Side chain by side chain: a minibinder for a glycosyltransferase-like protein

The starting design is a helical minibinder of 88 residues, set against a largely loop-built patch of a glycosyltransferase-like family protein from Bacillaceae. All structures and binding effects here are model predictions, and none is an experimental finding.

The target sequence: MNLKKTISFICCVTNEALFKRCCAHIEQLYMPSGYQSEIVPVRGAVSMTAGYNSGMNQAVGQYKVYLHQDSFILNQSFLYDLLFIFQNNKNLGLLGVIGTRKLPFHGMWWLSDYKFKVGKIIEVRDTFKQTIFVDTTYMYEKVACIDGLLMVTQYDLTWPEEAITGWHFYDTAQSLQYAKEGYDVGVAHQSSPWVIHYCESSTMKGYYEALPAFQQWRKQLT

The starting binder: MLEELLEELKSRVESAEENNDYSEDTLNGIAVASQKVYEAAKEYFGEDPFKAILEYDEDAKEDLDNASKEEQALKIAKALIKYLDKVL

Co-folded model of the target and the binder:
């Protein structure tokens, strides 16, 4: 098996029906010649960072796609597009579909100035809502932070599971780690939204309680 | 500088409420003004203002914990204003 030609999808699973739908979308993706994929479910995770470290350590692929169980990939050419972007941009460490070029001091990327927001998604709550921010004319737009609904890497970095616990800030923290290591963090160019996010469980509970630990960790990182 | 930034934030919130205007543009302006106040307050006091808010203001803590994604810009702004009016 050529590990450079494997793409690993890593997902923390708490809802098997949503995960089954997520997997159905992954299984419909066009596979580039000579490549294979695997799906690495992580069950019983005590935090997002710990779950993603467990998945990362189990995965055999060079390219790792970390996604929520309610993120459904619509772009059937997703794997072709990922490989094209990463193989032409060796300094790109982390790629997503939505994020911000400038992270607010409180770390809530979606509260950044609208002009810094980049990317596209479709969100489903009560209805479908398409969100389109600034688009790039190149393969990706360099950003400070991407959203955790989908995070793709070509180089591994350990998720900061000791300091960033629970279910919040894992995406922001990992984005900052890739930038600290000298990699680009990017939002992919999307002719149309790549991902539909089924947002029924979006909540702010525990978020502001996790904020001091995130800020302490962020201060030490810089 | 913090007091000037706080007055700008107050003005934006008051205008939004008076006009019943919670459009994306208005909420974006509030979010940006709140970020400036947050940064200035953190510099002025030497600690994260949300740490103080969560410890001493149970109403603001409850509002923030229960805010939907769409409510966050306004509720963050109000929590900052209430806290800073108390300590300045």

The binder's second helix lies along the target's Pro104, Phe105, His106, Asp113 and Tyr114. Its third, fourth and fifth helices gather around the target's Tyr208 and also reach Trp110, Met204, Glu209 and Leu211. Each step makes a swap in the running best, initially this design, and is compared with it. Swaps always name binder positions.

We begin with D48R. The binder's Asp48 sits in a loop and only grazes the target's Leu211 and Gln215. Should this variant bind worse than the running best? No, it is predicted to bind about the same, and the starting design stays. Arg48 finds no lasting partner. The binder shifts, bringing its Phe50 against the target's Phe105, His106 and Gln215 while its Tyr38 and Leu54 give up contacts, so gains and losses may cancel.

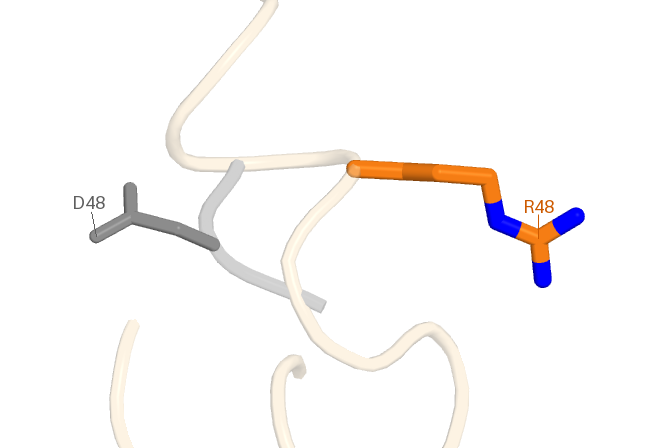
D48R with the old binder laid onto the new pose, the old side chain gray and the new one orange; target residues, blue in these close-ups, are too distant to be drawn here. Each close-up shows one of several predicted models, with close polar atoms joined by dashes; the text counts only contacts that most of the models share.

On the fourth helix, the binder's Asp65 lies near a like charge, the target's Glu209. Does D65E enhance affinity, reduce it or leave it alone? The prediction is neutral, and the swap is not kept. Glu65 is still close to Glu209, so lengthening the acid presumably leaves the repulsion unresolved. The binder's Gln72 loses its hydrogen bond to the target's Trp110 at no evident cost.

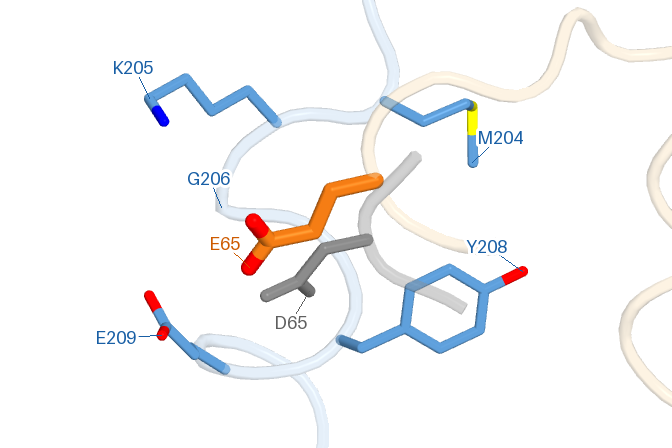
D65E beside the target's Met204, Tyr208 and Glu209.

Could D48S, replacing that loop aspartate at the fringe of the target's Leu211 and Gln215, give a tighter hold? No, the predicted hold is far looser, and the variant has no reliable placement on the target. The contacts do not explain this: Asp48 hardly touches anything, and arginine is tolerated in its place.

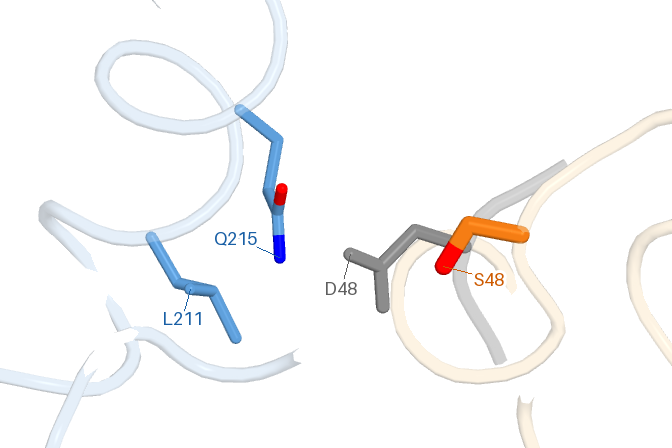
D48S with the target's Leu211 and Gln215.

The binder's Val32, on the second helix, rests against the target's Asp113. Is V32Y beneficial, detrimental or neutral? Strongly detrimental, by prediction, with no trustworthy pose to inspect. A plausible reading is that a spot suited to a compact valine has no room for a tyrosine ring.

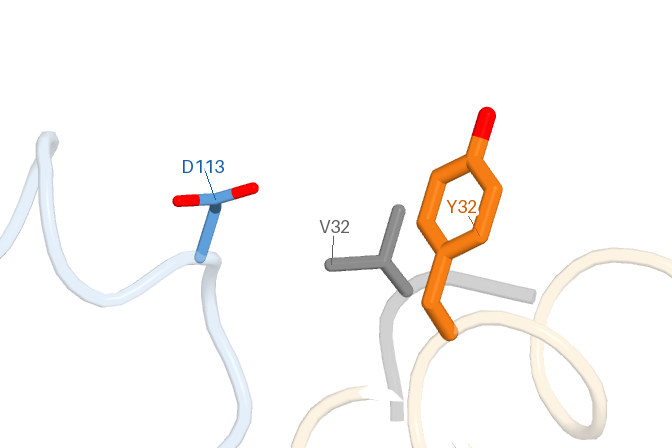
V32Y next to the target's Asp113.

The binder's Lys61, on the fourth helix, forms a salt bridge with the target's Glu209. If we make K61E, do we lose affinity? No, predicted affinity is about unchanged, and the starting design remains the running best. Glu61 lies against Glu209 despite their shared charge. In this design the bridge seems dispensable, perhaps because water screens the pair.

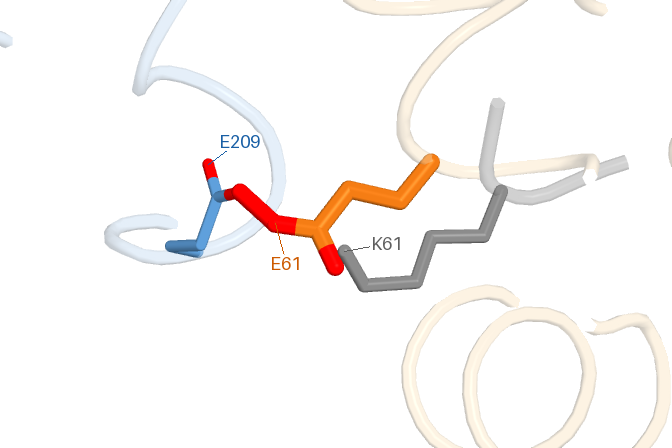
K61E and the target's Glu209.

Would the binder do better or worse after Q35R, where its Gln35 on the second helix leans on the target's Pro104? Far worse, the prediction says, and no dependable binding arrangement emerges. Arginine is longer and charged, and may be hard to fit against this fairly nonpolar stretch of target loop.

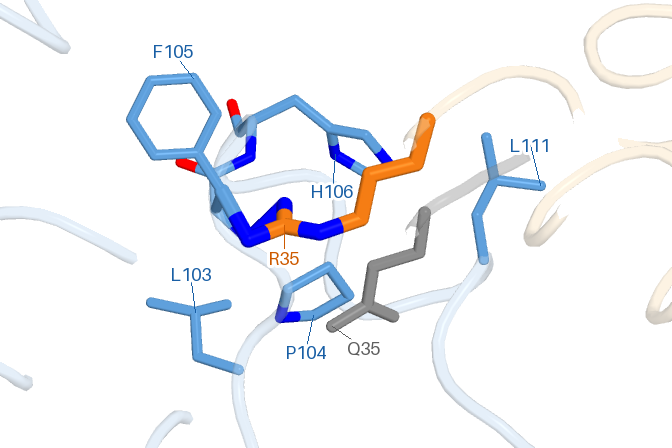
Q35R by the target's Pro104, Phe105, His106 and Leu111.

About a turn along, the binder's Tyr38 touches the target's Phe105 and His106 and hydrogen bonds to Gln215. Should Y38H bind worse than the running best? No, it is predicted to bind better, and it becomes the running best. His38 keeps only the Phe105 contact, but the binder's Phe50 now meets Phe105 and His106, and its Ile76 moves from Tyr208 to His106. The smaller ring probably lets these hydrophobic neighbors settle against the target loop, which may be worth more than the lost hydrogen bond.

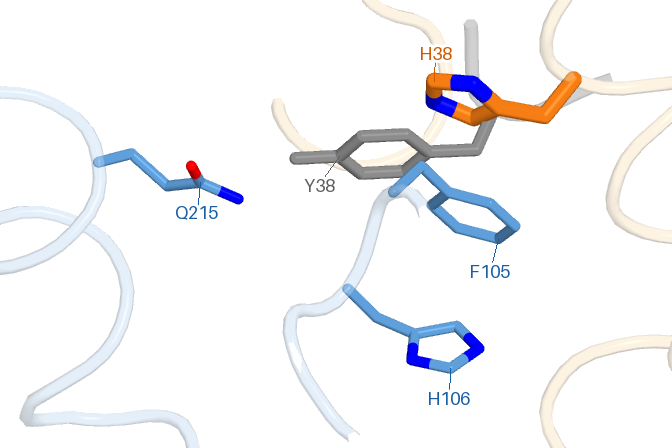
Y38H with the target's Phe105, His106 and Gln215.

The binder's Leu64, on the fourth helix, sits against the target's Tyr208. Does L64V raise affinity, lower it or neither? It lowers predicted affinity sharply and is dropped. Val64 still touches Tyr208, but the binder's Gln72 loses both its packing and its hydrogen bond with that tyrosine, and its Gln35 loses a hydrogen bond to the backbone of the target's Phe105. Leucine's extra reach may hold the surrounding interface in register.

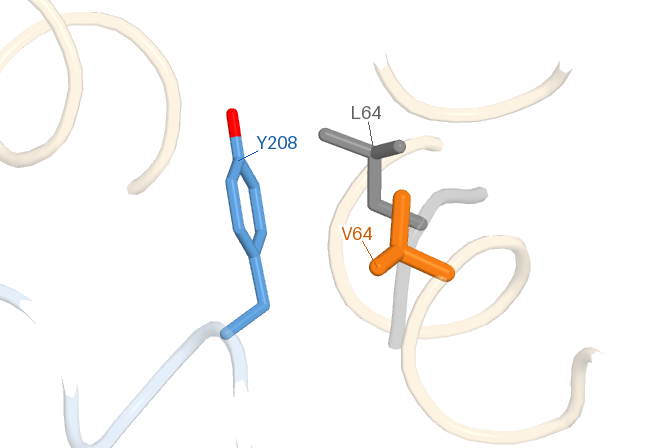
L64V against the target's Tyr208.

On the second helix, the binder's Asn28 lies on the target's Tyr114 and hydrogen bonds to its backbone. Could N28E tighten the hold? No, the modelled hold is much weaker, and the variant cannot be placed with confidence. Glutamate lacks asparagine's hydrogen bond donor and would bring a negative charge near the target's Asp113, either of which could be responsible.

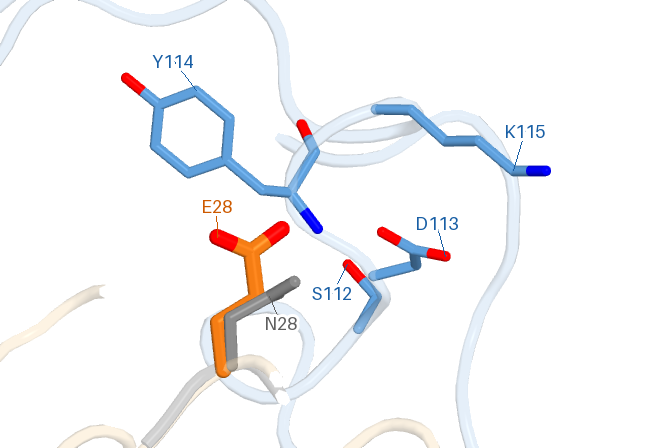
N28E laid onto the earlier design's pose, with the target's Ser112, Asp113, Tyr114 and Lys115.

Is I76R a help, a harm or neither, given that the binder's Ile76 on the fifth helix nestles against the target's His106? It is a large predicted harm. Arg76 only skims the target's His106, Met108, Leu111 and Tyr208. The binder shifts, and both its Gln35 hydrogen bond and its Phe50 contact with the target's Phe105 disappear. A long, charged side chain seems a poor match for these largely nonpolar surroundings.

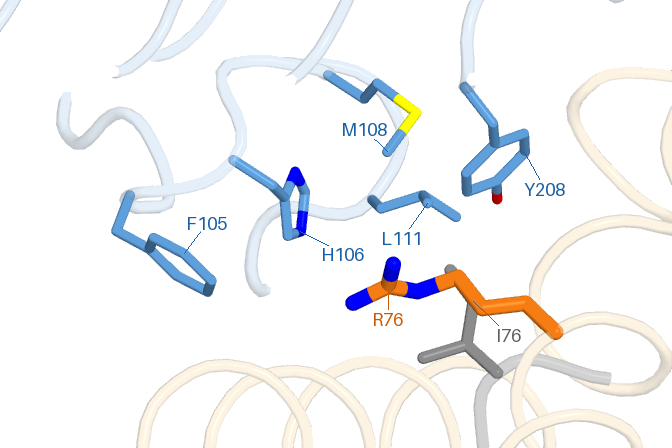
I76R among the target's Phe105, His106, Met108, Leu111 and Tyr208.

K61E comes up again, now alongside His38, with the binder's Lys61 still bridging to the target's Glu209. Do we lose affinity by making it? Yes, predicted affinity falls steeply, so Lys61 stays. Glu61 again faces a like charge, but here the binder's Phe50 and Gln72 also come away from the target's Tyr208. Since the same swap is neutral in the starting design, repulsion alone cannot be the explanation; its cost appears to depend on how the rest of the binder sits.

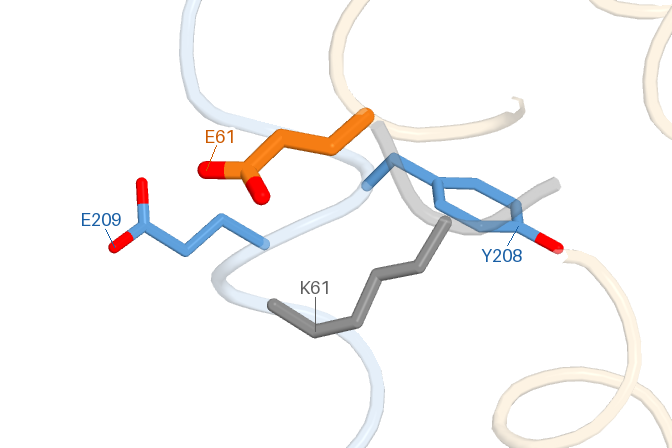
K61E near the target's Tyr208 and Glu209, with the old binder laid onto the new pose.

In the running best, the binder's Gln35 touches the target's Pro104 and Phe105 and hydrogen bonds to the Phe105 backbone. Would binding be better or worse after Q35V? Neither, it is predicted to be similar, and glutamine is retained. Val35 keeps the packing without the hydrogen bond. Elsewhere the binder's Phe50 leaves Phe105 and His106, while its Glu39 reaches Phe105 and its Lys42 bonds to the target's Gln215. Taken with the arginine result, this suggests that a modest, uncharged side chain is what matters here.

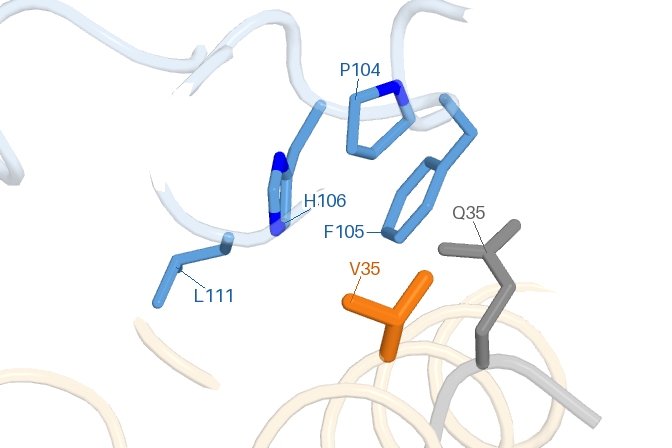
Q35V with the target's Pro104, Phe105, His106 and Leu111.

The binder's Ala67, in the loop between the fourth and fifth helices, shares a backbone hydrogen bond with the target's Met204. Should A67G bind worse than the running best? No, it is expected to bind better, and Y38H+A67G is carried forward. Gly67 merely brushes Met204, but the binder's Ala31 and Ala73 now reach the target's Leu111, while its Phe50 leaves His106. Glycine allows backbone angles that other residues resist, which may let the helices seat more comfortably.

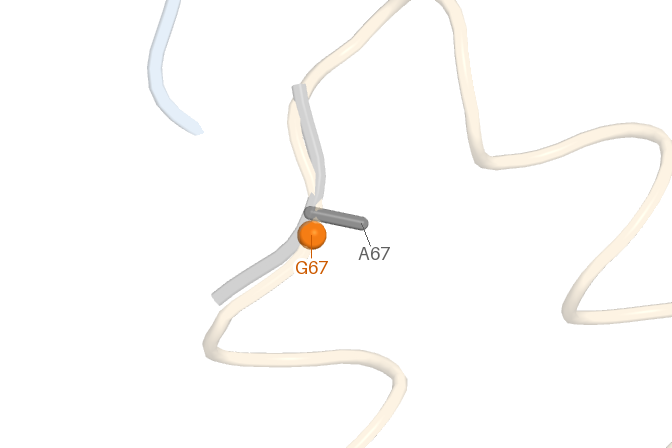
A67G, with no target residue near enough to be drawn.

How does G67S, replacing that glycine at the edge of the target's Met204, affect affinity? It reduces predicted affinity, and glycine stays. Ser67 restores the backbone hydrogen bond to Met204, and the binder's Asp65 adds bonds to the backbone of the target's Lys205 and Gly206. Alanine and serine both bond to Met204 and both trail glycine, suggesting that the loop's freedom counts for more than this bond.

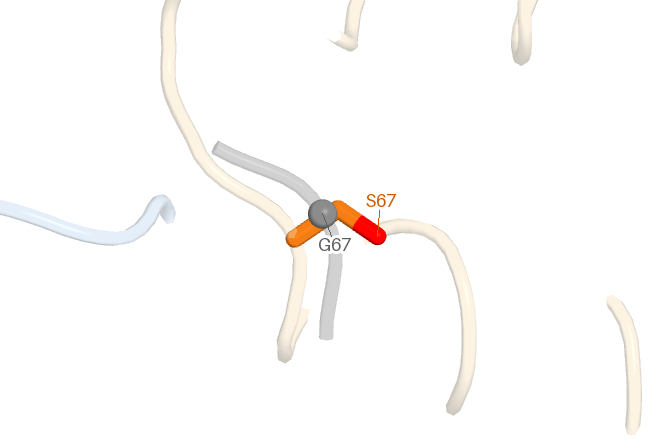
G67S, with no target residue in drawing range.

The binder's Ile76 now lies against the target's Phe105, His106 and Met108. Could I76T give a firmer hold? No, the predicted hold is looser, and the swap is set aside. Thr76 hydrogen bonds to the target's Tyr208 instead, the binder shifts, and its Phe50 loses the target's Phe105 and Leu211. As with arginine, a polar group seems unable to replace isoleucine's hydrophobic packing.

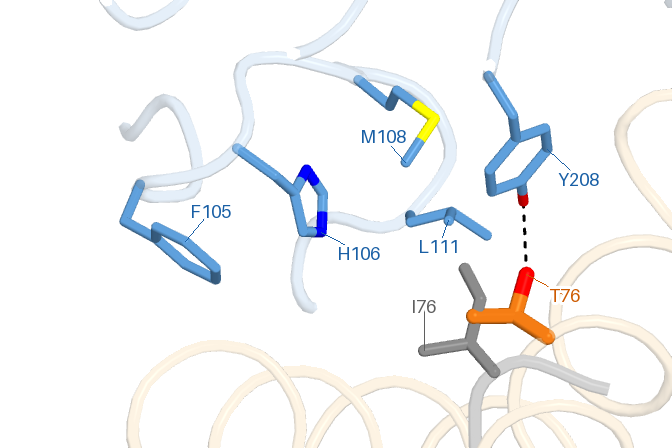
I76T among the target's Phe105, His106, Met108, Leu111 and Tyr208.

The binder's Ser68, a loop residue, has only glancing contact with the target's Met204. Is S68T beneficial, detrimental or neutral? It is neutral in the prediction and is not adopted. Thr68 is just as peripheral, though the binder's Lys69 picks up the target's Ser202. The added methyl group probably has little to press against.

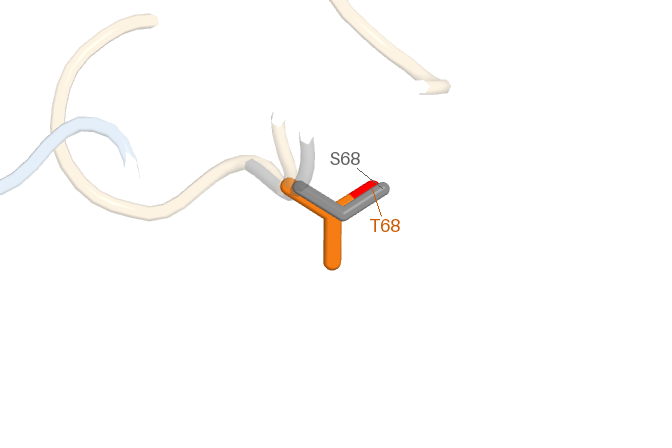
S68T, with no target residue close enough to appear.

If we make D65E on the Y38H+A67G design, where the binder's Asp65 still neighbors the target's Glu209, do we lose affinity? No, predicted affinity holds level, and the running best is unchanged. Glu65 reaches the target's Tyr208 but remains near Glu209, and the binder's Lys61 loses its salt bridge. The added packing may offset that loss; in neither design does the longer acid come out ahead.

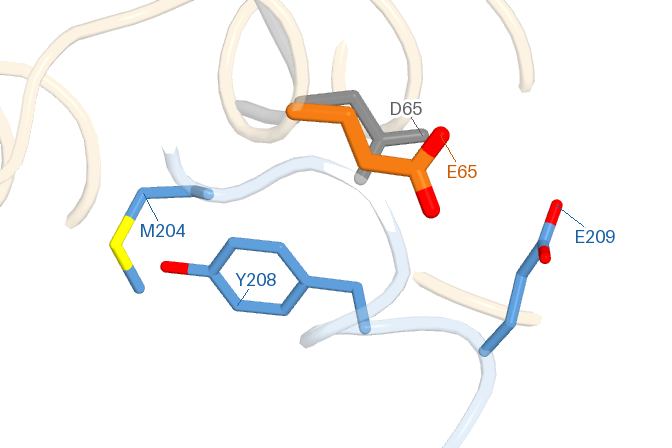
D65E with the target's Met204, Tyr208 and Glu209.

The binder's Lys51, on the third helix, has no consistent contact with the target. Would binding be better or worse after K51M? Better, according to the prediction, and the swap is kept. Met51 settles against the helix carrying the target's Leu211 and Gln215. The binder's Phe50 gives up Leu211 and regains His106, and its Glu70 hydrogen bonds to the target's Ser202. Methionine is long and flexible like lysine but uncharged, which likely turns an idle position into useful hydrophobic contact.

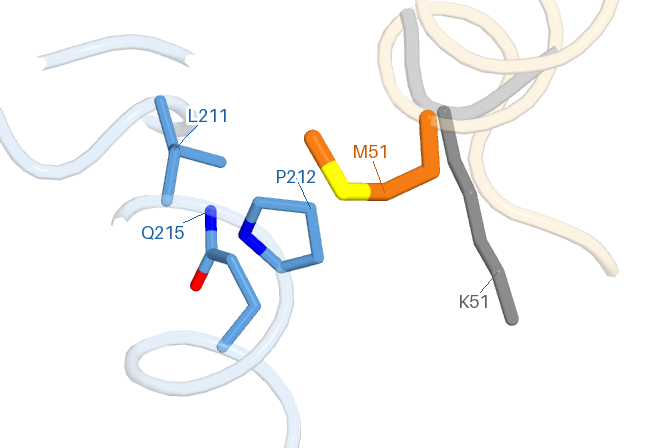
K51M beside the target's Leu211, Pro212 and Gln215.

The best design overall is Y38H+A67G+K51M, with a confidently modelled interface and far better predicted binding than the start.

Its sequence: MLEELLEELKSRVESAEENNDYSEDTLNGIAVASQKVHEAAKEYFGEDPFMAILEYDEDAKEDLDNGSKEEQALKIAKALIKYLDKVL

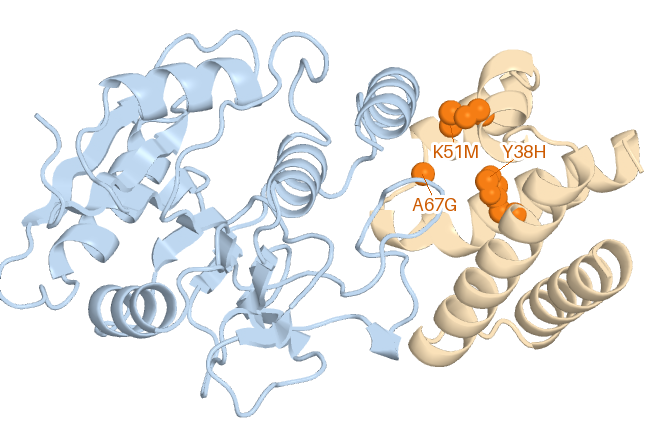
The final complex, with the target pale blue, the binder pale orange and the side chains that differ from the start as orange spheres.

What does this target want? The predictions favor close, mostly hydrophobic packing around its Phe105, His106 and Tyr208. The binder's Phe50 spans that group, with Ile76 on Phe105 and His106, and Leu54, Leu64 and Gln72 on Tyr208. Position 64 does better with leucine than the shorter valine, and position 76 with isoleucine than a polar or charged residue. Methionine at 51 extends the packing to the target's Leu211 and Gln215, while the binder's Lys69 and Glu70 meet the target's Ser202, the latter also forming a salt bridge with Arg125.

Along the binder's second helix, the predictions favor modest side chains: asparagine at 28 to hydrogen bond with the target's Asp113 and Tyr114, valine at 32, glutamine or valine at 35, and histidine over tyrosine at 38. In the loop at 67, they favor glycine. They argue against glutamate at 28, tyrosine at 32, arginine at 35, serine at 48 and, once His38 is present, glutamate at 61. They also warn against choosing a swap for its hydrogen bonds alone, since here the fit of neighboring side chains often appears to matter more.